Biochemist: The target is a SiaC family regulatory phosphoprotein domain-containing protein from Pseudomonadota.

Target sequence: MTDTTLPTVIVLAATSATPEVNFDFAAHRLVLKGEAYPENAAAFFRPLLQAVESWLEEIPAESAPLQLHVALSYFNSSSTKLLFEFFESLNGFAKRGKACELHWYYDADDDISEEFGQEVSLDFPALAVFLTPDLNAC

Starting minibinder sequence: QIEYLFDMSDPAVAREARRNFRELIRAMTDDQVQRLIAMLLRLFREGASAREMLAAFRQFLREEGVDGFSDEAVKLILDAMIEQFARQPR

Modelled complex:
């Protein structure tokens, strides 16, 4: 009850190189949508991850699952690294009883993105991963 | 029009290249990845050959002290990066 700095919502508009961000913590629903190839991926993604980690530390273990929805039509290598850090962190919280889900959206024709989502499911087994072959379903 | 070192139209080759690439990304720091991608993307846009990009990539790995990747793995990784650059919207 002493932490008054936790965000309840983070909303960032998409740019030509960064996705739309709509993190609604009260709803347990976090959305990344668009394209991700920022000039500095850590500067873009790490504050978002830190906010998520801070929130997950404060909620009870029996809370409804936190849902991360990711619908990226393209993401570059540096963004890929930060996404792995995101998933590793969520997997760690899930092992501690704070349920987390990844909802991964990709075009049905995008073998690269499908393969990536499958790899994440194998690499982070405490994170519940749901694969949807339709970017527009997000 | 896209120049690769391996036959990236072969799904097994492309999958192996991408797996090696993801291993490299996880072995480097955020700063190292950002600098590597910026350098190679610039060369790609300037029309550098795959061989020229490979030389720059090898030099980067030496300077950064990134070890543990065979010569073949480094070449596969470059092809995965070229594939990703060719897909970038801008």
């Amino acid at each position: 009850m002493t932490d008054t700095t936790l965000p309840t919502v983070i909303v960032l508009a998409a740019t030509s190189a960064t996705p739309e961000v709509n993190f609604d913590f009260a709803a347990h629903r976090l959305v990344l949508k668009g394209e991700a190839y920022p000039e500095n991926a850590a500067a873009f993604f790490r504050p978002l991850l830190q906010a998520v980690e801070s929130w997950l530390e404060e909620i009870p273990a029996e809370s409804a699952p936190l849902q991360l929805h990711v619908a990226l039509s393209y993401f570059n290598s540096s963004s890929t690294k930060l996404l792995f850090e995101f998933f590793e962190s969520l997997n760690g919280f899930a092992k501690r009883g704070k349920a987390c889900e990844l909802h991964w959206y990709y075009d049905a024709d995008d073998d690269i993105s499908e393969e990536f989502g499958q790899e994440v499911s194998l690499d982070f087994p405490a994170l519940a991963v749901f694969l949807t072959p339709d970017l527009n379903a997000c | 029009q896209i120049e690769y070192l391996f036959d990236m139209s072969d799904p097994a080759v492309a999958r192996e290249a991408r797996r090696n690439f993801r291993e490299l990304i996880r072995a480097m720091t955020d700063d190292q990845v950002q600098r590597l991608i910026a350098m190679l993307l610039r060369l790609f846009r300037e029309g550098a050959s795959a061989r020229e990009m490979l030389a720059a990539f090898r030099q980067f790995l030496r300077e950064e002290g990134v070890d543990g990747f065979s010569d073949e793995a480094v070449k596969l990784i470059l092809d995965a990066m070229i594939e990703q650059f060719a897909r970038q919207p801008r």

Structural biologist: Every structure here, and every gain, loss or lack of change in affinity, is computed rather than measured.

Biochemist: If we make Gln84Leu in the binder, do we lose affinity?

Structural biologist: Yes, predicted affinity falls sharply. Gln84, in helix 4, hydrogen-bonds to the target's Ser77 side chain and to the backbone of Phe75 and Ser77. Leucine's side chain cannot make those bonds, which may be why no reliable binding pose emerges. The starting design remains the baseline.

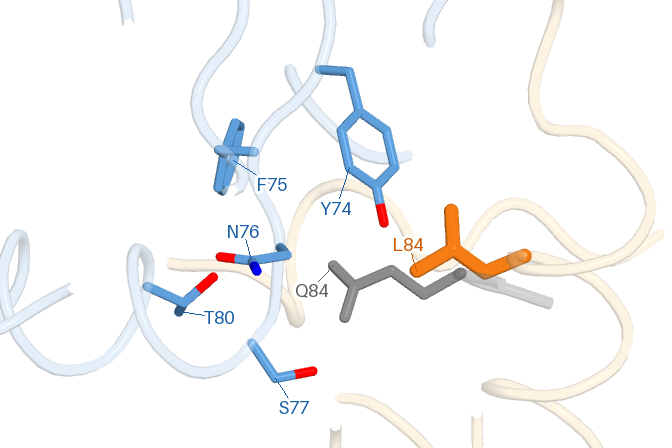
Gln84Leu overlaid on the baseline pose, with the old side chain gray, the new one orange, and target Tyr74, Phe75, Asn76, Ser77 and Thr80 blue. The close-ups each come from a single predicted structure, whose polar contacts are dashed; a bond that most other predictions lack is treated as absent in the text.

Biochemist: Which way does Ile25Asn shift affinity?

Structural biologist: Downward; it likely drops a long way. Ile25, in helix 1, rests against target Thr80 and Lys81. Small, polar asparagine probably covers their carbon atoms poorly, though this candidate gives no dependable complex to inspect.

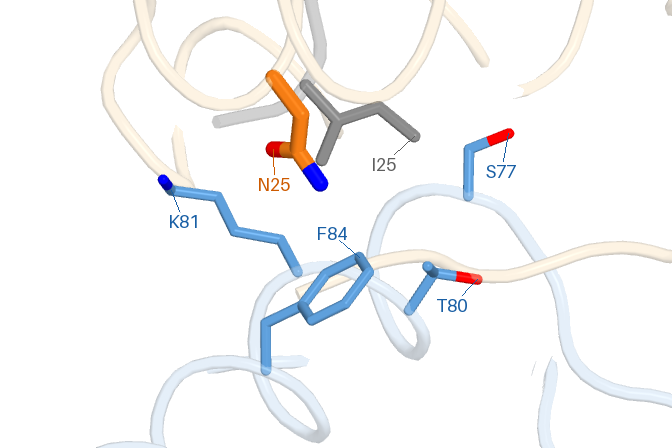
Ile25Asn overlaid on the baseline pose, near target Thr80, Lys81 and Phe84.

Biochemist: Is Arg87Lys affinity-enhancing, affinity-reducing or neutral?

Structural biologist: Strongly affinity-reducing, by prediction. Arg87, in helix 4, lies against target Tyr74 and Ile112 and forms a salt bridge with Asp110. Lysine keeps the charge, yet the pose becomes uncertain, suggesting that arginine's reach or flat guanidinium group matters.

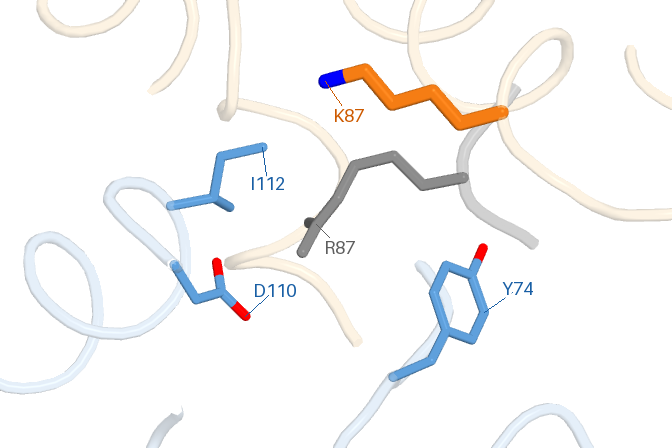
Arg87Lys overlaid on the baseline pose, near target Tyr74, Asp110 and Ile112.

Biochemist: What does Arg18Ile do to the strength of the complex?

Structural biologist: It is predicted to weaken it greatly. From helix 1, Arg18 touches target Ile112 and pairs with Glu115. The candidate has no trustworthy pose; short, branched isoleucine may be unable to reach a useful partner.

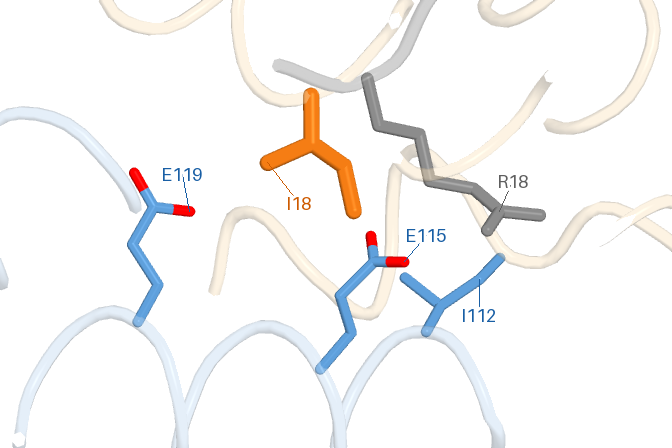
Arg18Ile overlaid on the baseline pose, near target Ile112, Glu115 and Glu119.

Biochemist: If we make Ala38Asp, do we lose affinity?

Structural biologist: No, we are predicted to gain it. Neither residue at this helix 2 position keeps steady contact with the target. Elsewhere, binder Gln34 gains a hydrogen bond to target Ser78, while binder Gln84 loses its packing against target Tyr74 and Asn76. These changes don't clearly explain the gain. Asp38 joins the baseline.

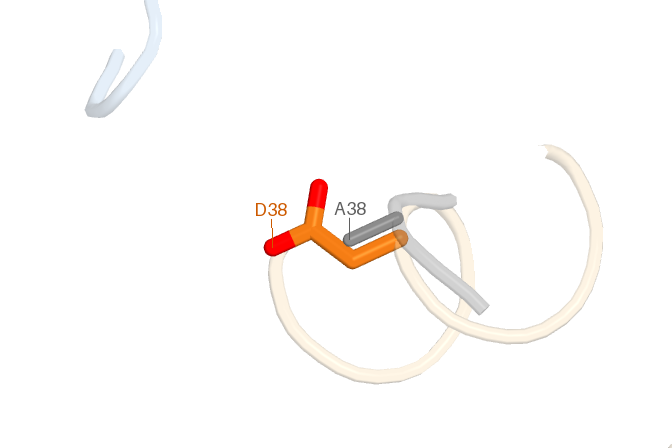
Ala38Asp, with no target residue close enough to show.

Biochemist: In which direction does Gln88Arg move affinity?

Structural biologist: Neither; it is likely about unchanged. In the binder's C-terminal loop, both residues lie against target Tyr37 and Tyr74, so another long side chain seems to serve. Binder Arg26 also gains packing against target Asp123, without evident benefit. The baseline keeps glutamine.

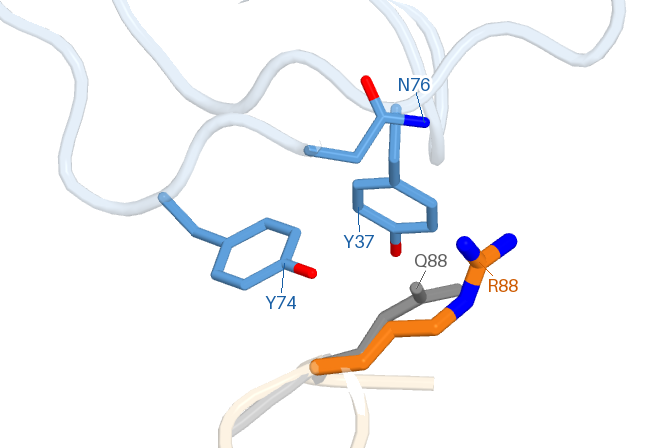
Gln88Arg beside target Tyr37, Tyr74 and Asn76.

Biochemist: How would you classify Gln84Val?

Structural biologist: As severely affinity-reducing in the predictions, with no reliable pose. In the baseline, Gln84 hydrogen-bonds through its backbone to target Tyr74, and through its side chain to the Phe75 backbone. Valine, like leucine, lacks the polar group that this site appears to need.

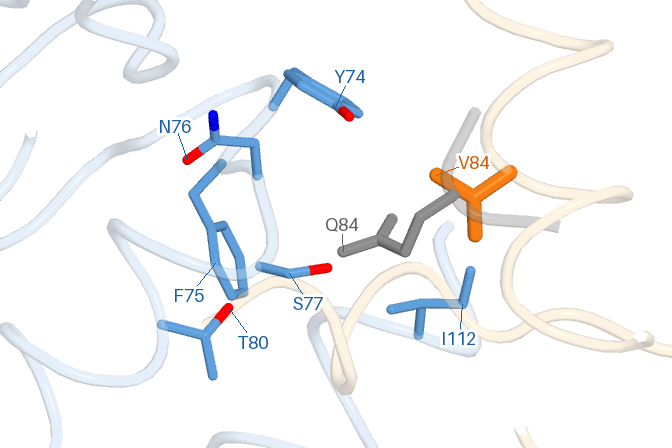
Gln84Val overlaid on the baseline pose, near target Tyr74, Phe75, Asn76 and Ser77.

Biochemist: How does Pro89His affect the strength of the complex?

Structural biologist: It is expected to weaken it greatly. Pro89, in the terminal loop, nestles against target Glu35, Tyr37 and Tyr74. Its compact ring suits aromatic neighbors and restricts the backbone. Histidine may sacrifice both fit and rigidity, though its placement is uncertain.

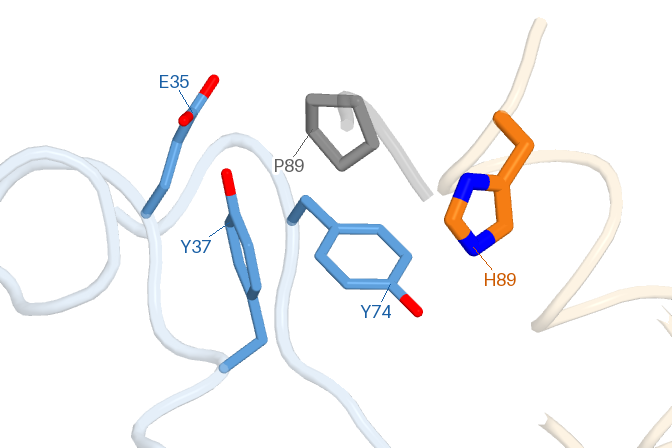
Pro89His overlaid on the baseline pose, near target Glu35, Tyr37 and Tyr74.

Biochemist: Does Val33Glu cost us affinity?

Structural biologist: Yes, computed affinity falls steeply. Val33, in helix 2, sits against target Ser78 and Lys81. Glutamate keeps touching Ser78 and adds hydrogen bonds to Ser77 and the Ser78 backbone, but leaves Lys81. That lysine gains a salt bridge with binder Asp30 and loses its hydrogen bond to the backbone of binder Ile25. Binder Gln34 also loses its bond to target Glu39. The new bonds probably cannot repay these losses and the cost of stripping water from a polar group.

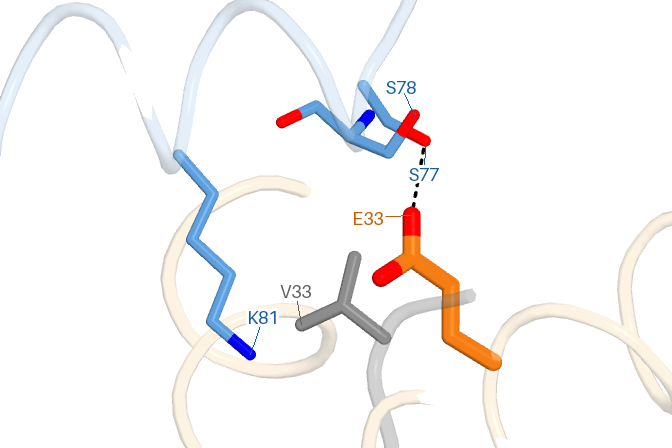
Val33Glu beside target Ser77, Ser78 and Lys81.

Biochemist: Predict which way Pro89Leu shifts affinity.

Structural biologist: Downward, likely by a lot. Leucine holds none of proline's contacts with target Glu35, Tyr37 and Tyr74. The binder shifts, and its Gln34 loses hydrogen bonds to target Ala41 and Ser78. Hydrophobicity alone seems no substitute for proline's shape.

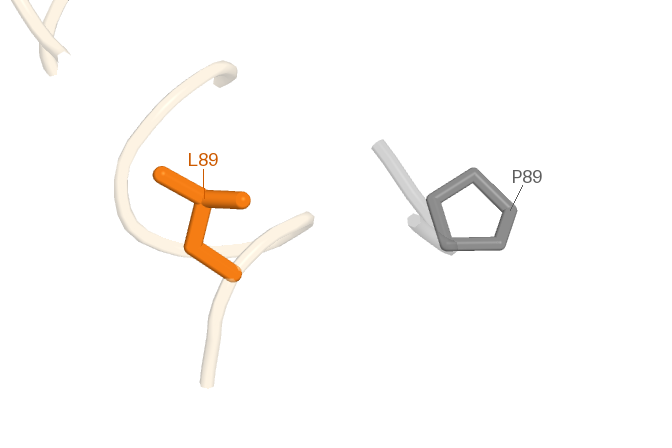
Pro89Leu with the baseline binder overlaid on the new pose, and no target residue close enough to show.

Biochemist: Is Val33Gln enhancing, reducing or neutral?

Structural biologist: Strongly affinity-reducing, as modelled. There is no credible pose to compare with valine's fit against target Ser78 and Lys81. Since glutamine is uncharged, the trouble it shares with glutamate is probably length or polarity.

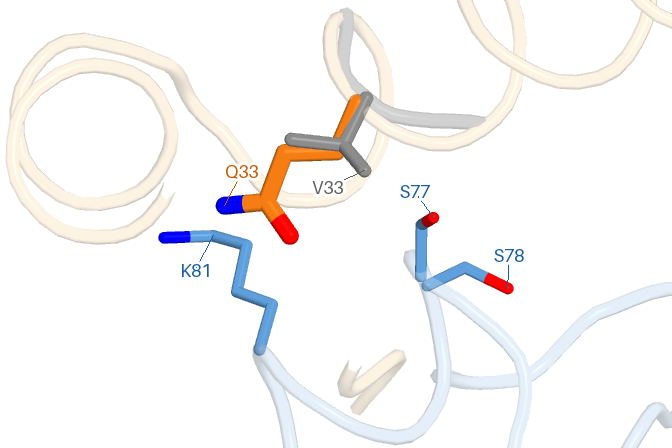
Val33Gln overlaid on the baseline pose, near target Ser77, Ser78 and Lys81.

Biochemist: What does Gln84Asn do to the complex?

Structural biologist: It is predicted to strengthen it. Asparagine keeps the bonds to target Tyr74 and Phe75, adds hydrogen bonds to Tyr74 and the Ser77 backbone, and restores packing against Tyr74 and Asn76. An amide one carbon shorter apparently fits this target loop better, even though binder Arg26 loses its salt bridge to target Asp123 and binder Gln34 its bond to target Ser78. The baseline now carries Ala38Asp/Gln84Asn.

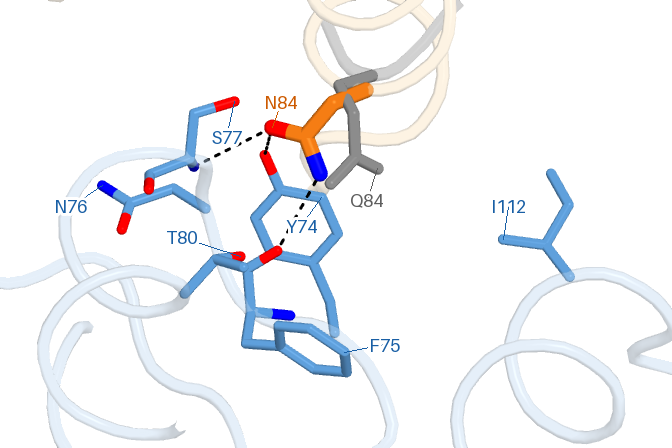
Gln84Asn beside target Tyr74, Phe75, Asn76 and Ser77.

Biochemist: If we make Gln88Asn, do we lose affinity?

Structural biologist: Yes, predicted affinity falls heavily, and the pose is unresolved. Glutamine and arginine both reach target Tyr37 and Tyr74 from here. Asparagine retains the amide but may be too short to lie along those rings.

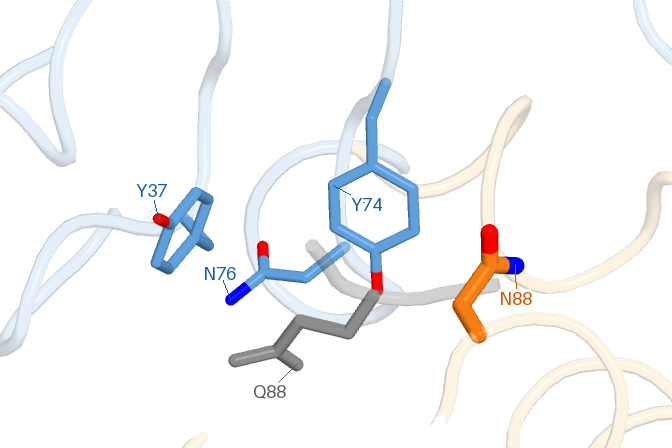
Gln88Asn overlaid on the baseline pose, near target Tyr37, Tyr74 and Asn76.

Biochemist: Which way does affinity go with Arg18Tyr?

Structural biologist: Neither way; it likely stays similar. The salt bridge to target Glu115 goes, but tyrosine settles against target Phe84, Phe116, Glu119, Val120 and Asp123, and hydrogen-bonds to that aspartate. Its large ring and hydroxyl may compensate in a way isoleucine cannot. Arg18 stays in the baseline.

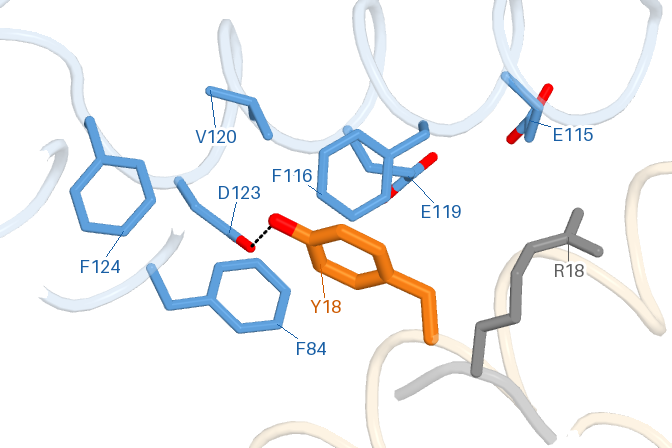
Arg18Tyr beside target Phe84, Glu115, Phe116, Glu119, Val120 and Asp123.

Biochemist: How would you classify Phe21Arg?

Structural biologist: Affinity-enhancing, by prediction. Phe21, in helix 1, leans on target Ser77 and Thr80; arginine trades that packing for a hydrogen bond to Ser77. A polar tip may suit these hydroxyl-bearing residues better. The gain comes despite binder Ile25 losing contact with target Phe84, and binder Arg90 its hydrogen bond to target Tyr37. Arg21 joins the baseline.

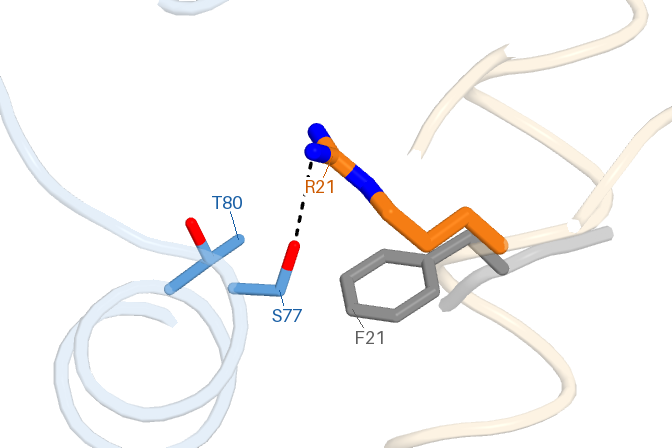
Phe21Arg beside target Ser77 and Thr80.

Biochemist: What does Gln88Met do to binding strength?

Structural biologist: Nothing notable is predicted. Methionine gives up the hydrogen bond to target Tyr74 but still rests against it and Tyr37, suggesting that reach and packing matter more than that bond. The mutation is not carried forward.

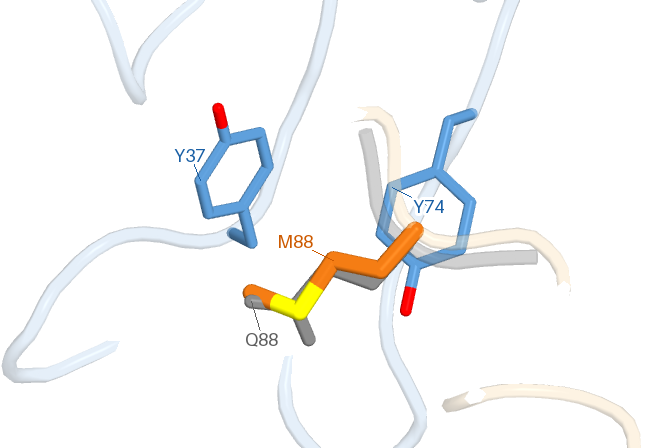
Gln88Met beside target Tyr37 and Tyr74.

Biochemist: Do we lose affinity with Gln34Leu?

Structural biologist: No, predicted affinity is roughly kept. Gln34, in helix 2, hydrogen-bonds to the backbone of target Glu39 and Ala41, whereas leucine only grazes Glu39, Asn40 and Ser78. Meanwhile, binder Arg22 exchanges target Asp123 for Glu115 and Phe116. Either glutamine's bonds contribute little or the rearrangement offsets their loss. The baseline keeps Gln34.

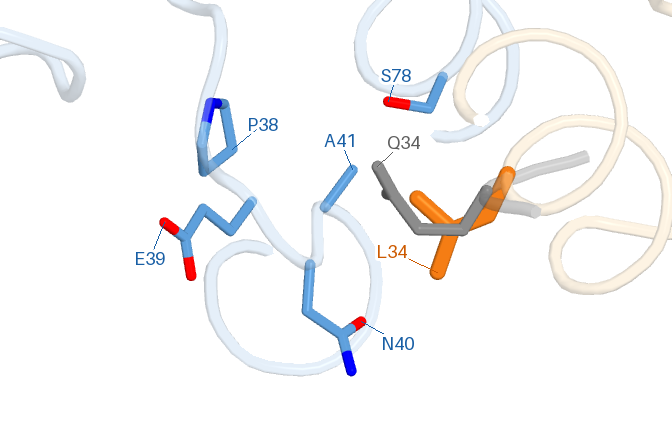
Gln34Leu near target Glu39, Asn40, Ala41 and Ser78.

Biochemist: Which candidate is best overall?

Structural biologist: Phe21Arg/Ala38Asp/Gln84Asn, which has a confidently modelled interface and is predicted to bind far better than the start.

Its sequence is: QIEYLFDMSDPAVAREARRNRRELIRAMTDDQVQRLIDMLLRLFREGASAREMLAAFRQFLREEGVDGFSDEAVKLILDAMIENFARQPR

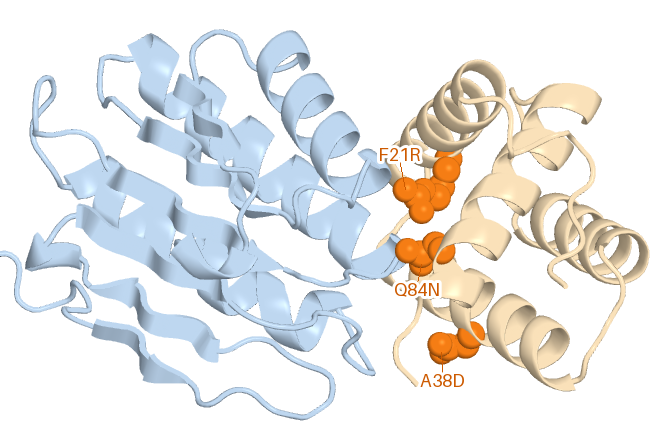
The whole final complex, with the target pale blue, the binder pale orange, and the Phe21Arg/Ala38Asp/Gln84Asn side chains as orange spheres.

Biochemist: So what does this target want from a binder?

Structural biologist: The predictions favor an amide at binder position 84, preferably asparagine, to hydrogen-bond with the target from Tyr74 to Ser77. Nearby, they favor Arg87 to pair with target Asp110, and a long side chain at 88 followed by Pro89 to cover target Tyr37 and Tyr74. Nonpolar Ile25 and Val33 are preferred around target Lys81, and Arg21 beside target Ser77.

Helix 1 arginines complement the target's acidic Glu115, Glu119 and Asp123, although binder position 18 also accepts tyrosine. Binder position 34 tolerates leucine, and Asp38 is favored for unclear reasons.

The predictions argue against aliphatic residues at 84, polar ones at 25 or 33, shorter side chains at 18, 87 or 88, and replacing Pro89.